# Design review: a VH/VL binder for UPF0145 protein SAMN04489866_10353

One glutamate stands out on this target. It sits on a helix, and in the starting design two neighboring VH residues, a lysine and a tyrosine, both reach for it. The target is UPF0145 protein SAMN04489866_10353 from Peptococcus, and the sequence used here may be a single domain of it. Structures and binding effects alike are computed, not measured, so whether any of these designs really binds is unknown.

Target sequence: MLILTTPLPNGLDSDVAEVLGPVIGEAVVGMHLGKDITAGLRDIFGGRSASYEQELNAAYQDVIQEVEQRAEAMGADAVIGLDFSLTTMGTGSMLAVGACGTAVTLRKKEG

Starting design, an antibody Fv numbered sequentially along each chain: VH: EVQLVESGGGLVQPGGSLRLSCAASGYTYKYDYMNWVRQAPGKGLEWMGWIYISNGTTIYADSVKGRFTFSLDTSKSTAYLQMNSLRAEDTAVYYCARLIFFLGLAYWGQGTLVTVSS VL: DIQMTQSPSSLSASVGDRVTITCKASQNIYRELAWYQQKPGKAPKALIYSASTLQSGVPYRFSGSGSGTDFTLTISSLQPEDFATYYCQQLYSEPYTFGQGTKVEIK

Predicted starting complex, target first:
């Protein structure tokens, strides 16, 4: 399934046939390297912790996989306009990773 | 961690063909895009298009559409850029770069030089 | 296609100076903007994504701001290693166009 953070690109051989509706994915991650997720994020973006970066990237991949599975269940050919969110939870010991996009079907362009 | 190594650059005559390789190592992400970006000597960066790792879907910039083809060999973790009908204005350093959602073009190869000259 | 216009084309500054580079998009790209640093003979290095979020390994003296069409890269205290050319890129809609670049020279 094609998963995009953009509108459907004009350079594809397909157009949107039907808009099926929103699709949402989420994951909650316990950061085992520190209690303050905000500090862990600053360490990743400041280059201080490769393990936080790996956990964050894995969480995003899991969220996208959930989005794909839900979109497939709706009969979608693609998800477009996928947007991500990050939220700290609890006392800062957890990170909620979310994504929301639009599930669509595609039809081949003429020519 | 993630490393990209381009190869296959060299000197080629106008109208000729050349195939570039981009070997990836480190973590592999299912939901990822391999982008090609080129830079003519003394000039800025030009985005050429991407190939979606998961299913091989491609988008090309107009400047290369029809002449250049992206492909994947997932068993070798390698992306290819086939360049045909080369012109002098295609002379550039060619980079592969991975688009990871939300992170932009976070990982770049070192580049490989293609010179198109008589 | 979305055009990206950087200002200035080049600048000279002293170590410790605050440097500001601007990037203007020809249409609304929301916050889908990245900044890159390129040193001579090297590949570009990602600095910022989503207009304001620092990439891994990027010093805190770098910051990005803006949304919509007007974006800014700021270096709060210029260091000798910041001599480079800086590029913005929109990631809202293909083709993912770059700005023309801004060359920063250290006096």
């Amino acid at each position: 399934m094609l998963i995009l953070t953009t509108p459907l690109p004009n350079g594809l051989d397909s157009d949107v046939a039907e808009v099926l509706g929103p699709v949402i994915g989420e994951a909650v991650v316990g950061m085992h390297l520190g209690k303050d997720i905000t500090a862990g994020l600053r360490d990743i973006f400041g280059g201080r912790s490769a393990s936080y970066e790996q956990e964050l990237n894995a969480a995003y991949q899991d969220v996208i996989q959930e989005v794909e599975q839900r979109a497939e269940a709706m009969g979608a050919d693609a998800v477009i306009g996928l947007d991500f969110s990050l939220t700290t939870m609890g006392t800062g010991s957890m990170l909620a990773v979310g994504a929301c996009g639009t599930a669509v079907t595609l039809r081949k362009k003429e020519g | 961690e993630v490393q990209l190594v381009e190869s296959g650059g060299g000197l080629v005559q106008p109208g000729g063909s050349l195939r570039l390789s981009c070997a990836a190592s480190g973590y592999t992400y299912k939901y990822d895009y391999m982008n090609w970006v080129r830079q003519a000597p003394g000039k800025g960066l030009e985005w050429m298009g991407w190939i979606y790792i998961s299913n091989g879907t491609t988008i090309y910039a107009d400047s290369v559409k029809g002449r250049f083809t992206f492909s994947l060999d997932t068993s070798k973790s390698t992306a290819y850029l086939q360049m045909n009908s080369l012109r002098a204005e295609d002379t550039a350093v060619y980079y592969c770069a991975r688009l990871i959602f939300f992170l932009g073009l976070a990982y770049w190869g070192q580049g490989t030089l293609v010179t198109v000259s008589s | 296609d979305i055009q990206m216009t950087q200002s200035p084309s080049s600048l000279s500054a002293s170590v410790g100076d605050r440097v500001t580079i601007t990037c203007k998009a020809s249409q609304n790209i929301y916050r889908e903007l990245a900044w890159y640093q390129q040193k001579p003979g090297k590949a570009p290095k990602a600095l910022i994504y989503s207009a304001s979020t620092l990439q891994s390994g990027v010093p805190y003296r770098f910051s990005g701001s803006g949304s919509g069409t007007d974006f800014t890269l700021t270096i709060s205290s210029l260091q000798p290693e910041d001599f480079a050319t800086y590029y913005c890129q929109q990631l809202y809609s293909e083709p993912y166009t770059f700005g023309q670049g801004t060359k920063v020279e250290i006096k």

The glutamate is E68 of the target. VH K30 forms a salt bridge with it, and VH Y31 a hydrogen bond. Around E68, the site combines a helical face (E53, N57, Y60, Q61, I64, Q65), a mostly greasy N-terminal loop (M1 to L12) and a strand edge (D83, F84). VH covers much of the helix and loop, with Y52 on L2, I59 on P9, G11 and L12, and F101 and F102 on F84. VL adds contacts at T6, P7, P9 and the loop around R48.

Each mutant below is compared with the parent sequence, meaning the best design so far. The first parent is the starting design.

## 1. F102T in VH, E94M in VL

This mutant combines an F to T replacement at position 102 of VH with an E to M replacement at position 94 of VL, and it is predicted to bind far more weakly than the parent sequence, which stays in place. In the parent, F102 in CDR-H3 packs against target residues Y60 and F84, while E94 in CDR-L3 hydrogen-bonds to T6 and packs on P9. The mutant has no reliable modelled pose, so its new contacts cannot be read. One likely factor is the loss of an aromatic ring beside Y60 and F84, but the two replacements are not separated.

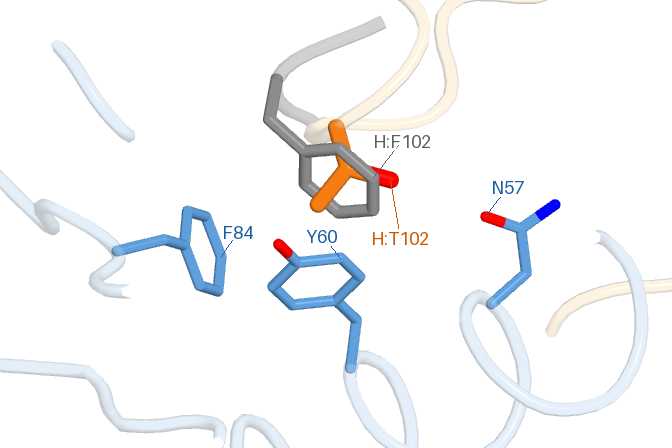
VH F102T beside target residues N57, Y60 and F84, with the old side chain in gray, the new one in orange and the target in blue. The close-ups each come from a single predicted structure, whose polar contacts are dashed; the text follows the consensus of the predictions, so the two can differ.

## 2. Y31F and Y33R in VH

Two CDR-H1 replacements come together here, Y to F at position 31 and Y to R at position 33. Binding is predicted to weaken greatly, and the parent sequence is kept. Y31 is a hub: it packs on I3, Q61, I64, Q65 and E68, and hydrogen-bonds to E68 and, through its backbone, to Q61. Y33 hydrogen-bonds to the backbone of I3 and packs on L4. The mutant's placement is too uncertain to show what replaces these contacts. F keeps the ring at position 31 but has no hydroxyl to offer E68, which may be part of the problem.

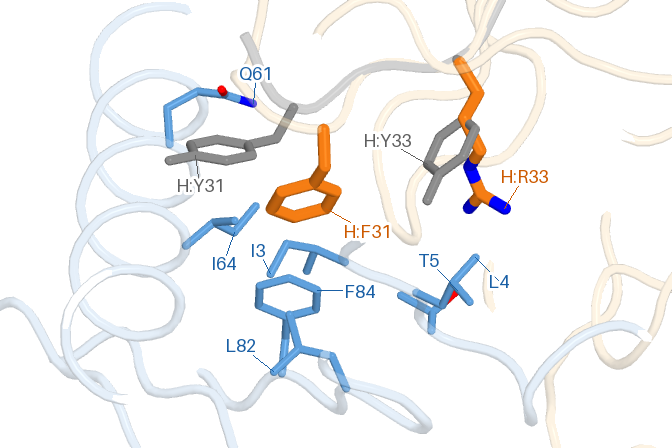
VH Y31F and Y33R laid onto the earlier design's pose, near target residues I3, L4, T5, Q61, I64, L82 and F84.

## 3. Y27F and I59S in VH

With Y to F at position 27 in CDR-H1 and I to S at position 59 in CDR-H2, the mutant is predicted to bind far more weakly, so the parent sequence does not change. Y27 packs on Q54 of the target helix. I59 lies against P9, G11 and L12 in the N-terminal loop. No dependable pose emerges for the mutant. S is smaller and more polar than I, so it probably covers the greasy parts of that loop less well, though this pair alone cannot assign the loss.

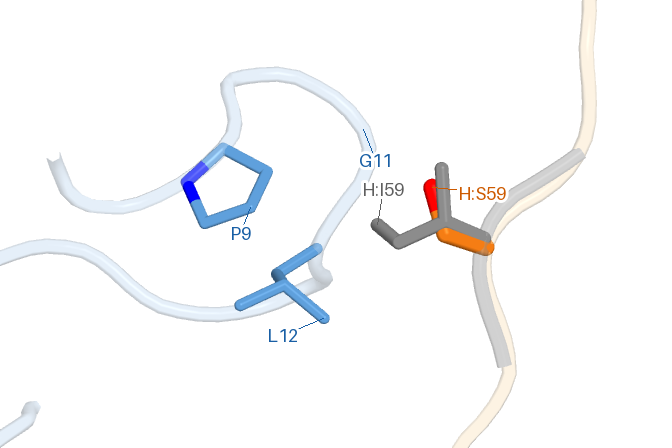
VH I59S laid onto the earlier design's pose, near target residues P9, G11 and L12.

## 4. Y27F in VH, E32K in VL

The Y to F replacement at position 27 of VH appears again, now beside an E to K replacement at position 32 of VL, in CDR-L1. This mutant is predicted to bind more tightly and becomes the parent sequence. F27 loses the contact with Q54. E32 makes no lasting contact with the target, whereas K32 forms a salt bridge with D83 and hydrogen-bonds to the backbone of L82. VH F101 also gains packing on Q61. The likely reason is charge: K is opposite in charge to D83, where E was alike. Because Y27F is tolerated here, I59S becomes the likelier source of the previous loss, though this is not proof.

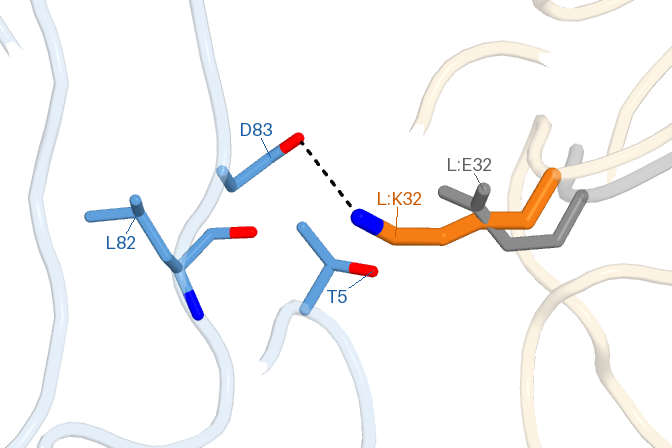
VL E32K near target residues T5, L82 and D83.

## 5. K30H and Y52M in VH

This mutant carries K to H at position 30 in CDR-H1 and Y to M at position 52 in CDR-H2. It is predicted to bind far more weakly than the parent sequence, which remains the reference. K30 holds the salt bridge with E68, and Y52 packs on L2. Neither new side chain can be placed with confidence. H usually carries less positive charge than K near neutral pH, so a weaker pairing with E68 is a plausible contributor. The effect of Y52M cannot be told apart from it.

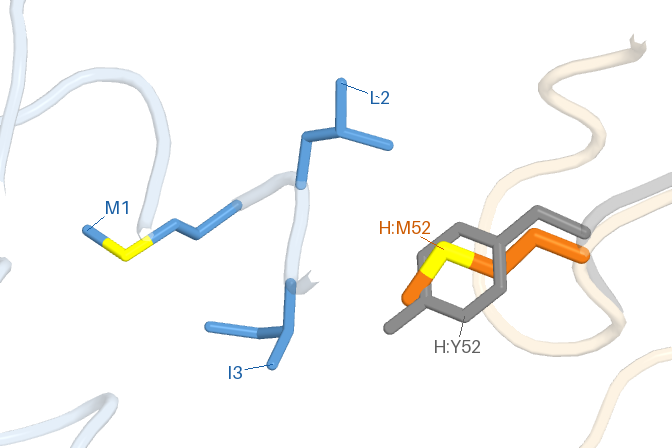
VH Y52M near target residues M1, L2 and I3.

## 6. Y29R in VH, S56E in VL

Here Y becomes R at position 29 of VH, in CDR-H1, and S becomes E at position 56 of VL, in CDR-L2. The pair is predicted to weaken binding by a large margin, and the parent sequence carries on. Y29 both packs on and hydrogen-bonds to N57, while S56 hydrogen-bonds to E53. What the mutant does instead is unclear, for want of a trustworthy pose. An E at position 56 would bring a second negative charge toward E53, which probably disfavors the arrangement.

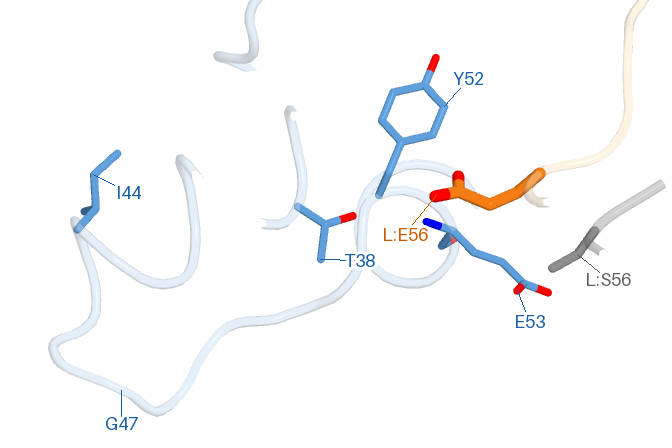
VL S56E near target residues T38, I44, G47, Y52 and E53.

## 7. Y29V and F102L in VH

The replacements are Y to V at position 29 and F to L at position 102. Predicted binding is weaker, plainly rather than drastically, and the parent sequence stands. V29 gives up both the packing and the hydrogen bond with N57, and packs on Q61 instead. F102 had packed on I3, T5, I64 and F84; L102 keeps I3 and T5, adds L4 and a backbone hydrogen bond to T5, but loses I64 and F84. Y31 also stops packing on Q61. Both replacements remove an aromatic ring, a likely common cause, but their shares are unknown.

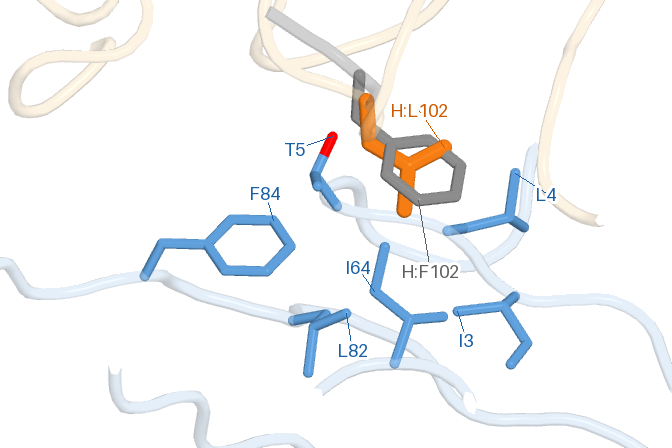
VH F102L near target residues I3, L4, T5, I64, L82 and F84.

## 8. Y33Q in VH, T53N in VL

Position 33 of VH changes from Y to Q, and position 53 of VL, in CDR-L2, from T to N. The mutant is predicted to bind more tightly than its predecessor and replaces it as the parent sequence. Yet several contacts disappear. Q33 loses the hydrogen bond to the backbone of I3 and only grazes L4, N53 no longer packs on F45, Y29 lets go of N57, and Y31 stops packing on Q61. In return, VH Y52 hydrogen-bonds to the backbone of I3, and VL Y49 to R48. This mixed exchange does not clearly explain the predicted gain, nor does it show which replacement matters.

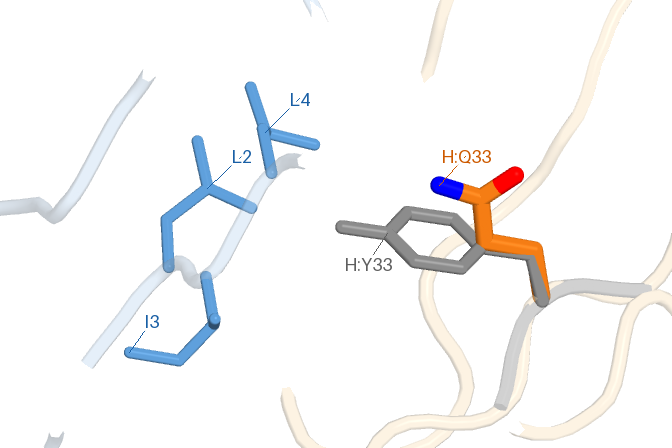
VH Y33Q near target residues L2, I3 and L4.

## 9. S54G and L103N in VH

This mutant pairs S to G at position 54 in CDR-H2 with L to N at position 103 in CDR-H3. Binding is predicted to strengthen, and the mutant becomes the parent sequence. Position 54 has no lasting target contact before or after. L103 packs on Y60, whereas N103 hydrogen-bonds to E53; a polar side chain is probably the better partner for that charged residue. Y29 packs on N57 again, and Y31 regains its packing and backbone hydrogen bond with Q61. Against this, Y52 loses its bond to the backbone of I3, F102 its packing on F84, and VL Y60 its bond to the backbone of R42. The pairing leaves the role of S54G open.

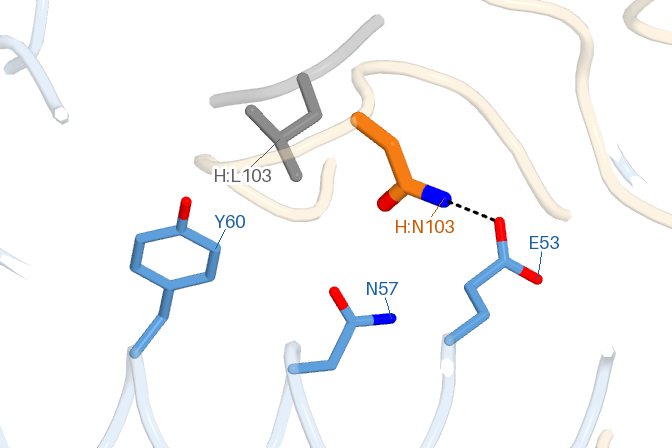
VH L103N near target residues E53, N57 and Y60.

## 10. Y52E and N103I in VH

Y to E at position 52 is combined with N to I at position 103. Together they are predicted to bind far more weakly, leaving the parent sequence as it was. Y52 packs on L2 and I3, but E52 has only slight contact with L2, I3 and L4. I103 loses the hydrogen bond to E53 and finds no stable replacement. Y31 also drops its packing and backbone hydrogen bond with Q61. A charged side chain is likely a poor match for the greasy L2 and I3, although the change at position 103 may contribute as well.

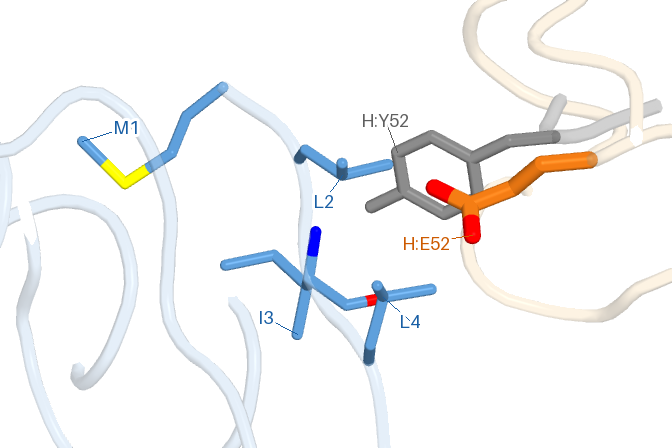
VH Y52E near target residues M1, L2, I3 and L4.

## 11. Y31K and N103D in VH

The next mutant has Y to K at position 31 and D in place of N at position 103. Its predicted binding is far weaker, and the parent sequence is retained. Y31 is again the hub touching I3, Q61, I64, Q65 and E68, and N103 is hydrogen-bonded to E53. The modelled complex is too uncertain to reveal new contacts. D is nearly the same size as N but negatively charged, so repulsion from E53 may contribute. The loss of Y31 could matter as much or more.

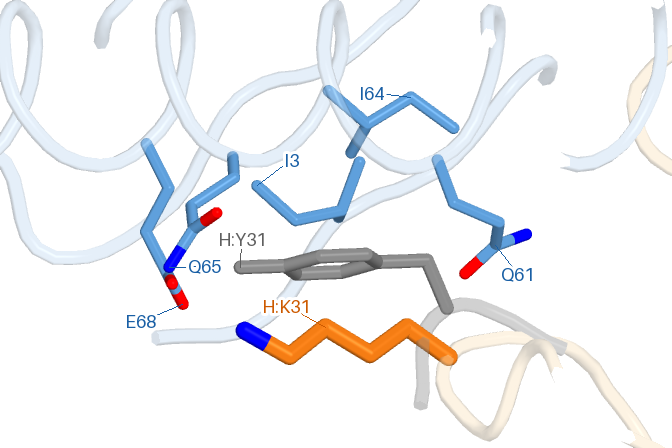
VH Y31K laid onto the earlier design's pose, near target residues I3, Q61, I64, Q65 and E68.

## 12. Y29N and T58I in VH

Y to N at position 29 is joined by T to I at position 58 in CDR-H2, and the mutant is predicted to bind more weakly than the parent sequence, which holds. Y29 packs on N57 and Q61; N29 only brushes Q61. Position 58 makes the same marginal contact with L12 either way. Y52 gains hydrogen bonds to the backbones of M1 and I3, and F102 packs on F84, but F101 leaves F84 and Y31 loses both its packing and its backbone hydrogen bond with Q61. N is smaller than Y and has no ring, which probably explains the thinner contact at position 29.

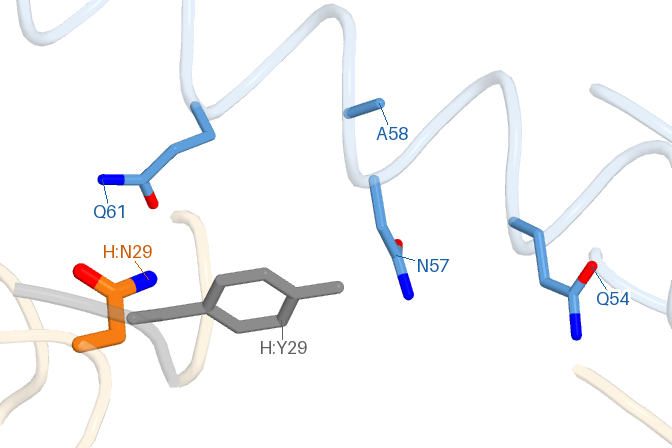
VH Y29N near target residues Q54, N57, A58 and Q61.

## 13. Y52A and F101Y in VH

This time Y becomes A at position 52, and F becomes Y at position 101 in CDR-H3. The mutant is predicted to weaken binding severely; the parent sequence is unchanged. Y52 packs on L2 and I3, and F101 on I3, T5 and F84. With no settled pose, the fate of these contacts is unknown. A is probably too small to cover L2 and I3 as Y does. Whether the added hydroxyl at position 101 also does harm cannot be judged from this pair.

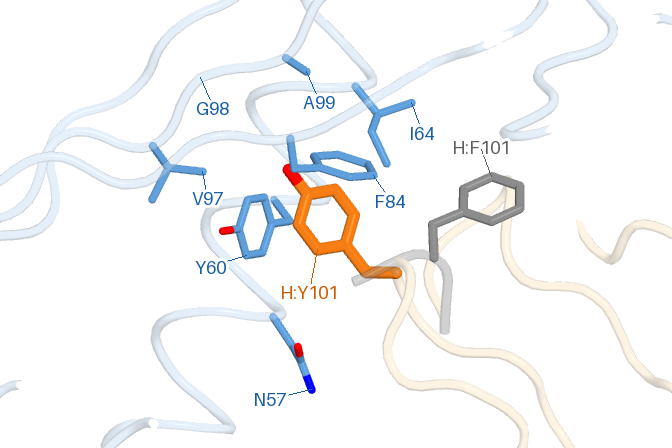
VH F101Y laid onto the earlier design's pose, near target residues N57, Y60, I64, F84, V97, G98 and A99.

## 14. Q55Y and S56D in VL

Both replacements fall in CDR-L2: Q to Y at position 55 and S to D at position 56. The result is predicted to bind more weakly, and the parent sequence remains. Q55 has marginal contact with G47 and E53, which Y55 loses. S56 lightly touches G47, A50 and E53, while D56 packs on A50 and sits close to E53 with the same negative charge, a likely source of repulsion. On VH, Y52 gains hydrogen bonds to the backbones of M1 and I3, and F101 packs on N57, but Y29 leaves N57 and Y31 loses its packing and backbone bond with Q61.

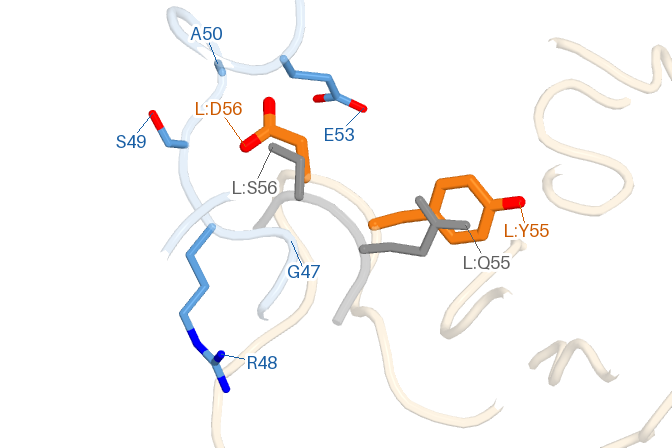
VL S56D and Q55Y near target residues G47, R48, S49, A50 and E53.

## 15. Y29K and N55D in VH

The replacements are Y to K at position 29 and N to D at position 55 in CDR-H2. Predicted binding is far weaker than for the parent sequence, which is not displaced. Y29 packs on N57 and Q61, and N55 lightly touches M1 and L2. The mutant's own contacts cannot be read with any confidence. K has no aromatic ring to lay against N57 and Q61, a probable part of the loss, while the share due to N55D is unresolved.

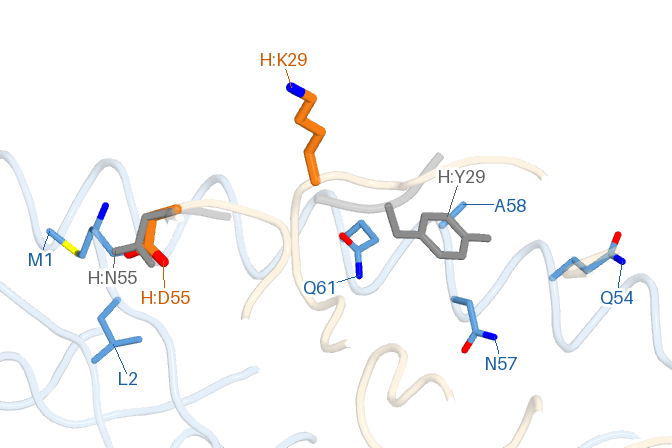
VH Y29K and N55D laid onto the earlier design's pose, near target residues M1, L2, Q54, N57, A58 and Q61.

## The overall best sequence

The best design is the mutant from trial 9. It carries Y27F, Y33Q, S54G and L103N in VH, and E32K and T53N in VL. It is predicted to bind far more tightly than the starting design.

Final design: VH: EVQLVESGGGLVQPGGSLRLSCAASGFTYKYDQMNWVRQAPGKGLEWMGWIYIGNGTTIYADSVKGRFTFSLDTSKSTAYLQMNSLRAEDTAVYYCARLIFFNGLAYWGQGTLVTVSS VL: DIQMTQSPSSLSASVGDRVTITCKASQNIYRKLAWYQQKPGKAPKALIYSASNLQSGVPYRFSGSGSGTDFTLTISSLQPEDFATYYCQQLYSEPYTFGQGTKVEIK

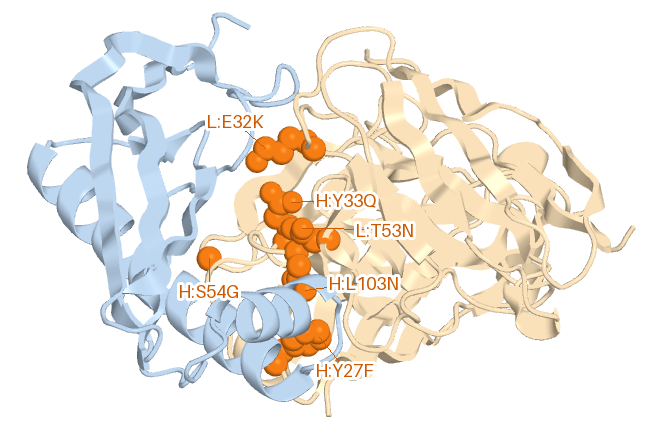
The whole final complex, with the target in pale blue, the binder in pale orange and the side chains that differ from the start shown as orange spheres.

## What this target wants from a binder

The predictions favor a VH that keeps aromatic side chains against the helix and the N-terminal loop. At position 29, Y is favored for packing on N57 and Q61: R, V, N and K all fare worse, though always alongside a second replacement. At position 31, Y joins ring packing to a hydrogen bond with E68, and neither F nor K is an adequate substitute in the pairs tried. At position 52, Y suits L2 and I3, while M, E and A all accompany large predicted losses. F at position 102 is also worth keeping, since T and L both come with weaker predicted binding. F at position 101 has a single, confounded test against it, so leaving it alone is merely prudent.

The loop around P9, G11 and L12 appears to want a greasy side chain such as I at position 59. Position 33 is more permissive: Q is accepted in a pair predicted to bind more tightly, while R appears only in one predicted to bind far more weakly.

Charge should be matched to the target's acidic residues. K at VH position 30 suits E68, and K at VL position 32 suits D83. Near E53, the predictions favor a neutral polar side chain, N at VH position 103 and S at VL position 56. Negative charge at either position accompanies weaker predicted binding, as does greasy I at position 103.

Most of these lessons come from paired replacements, so they are best read as leanings. Testing the changes singly, first in prediction and then at the bench, would show which of them hold.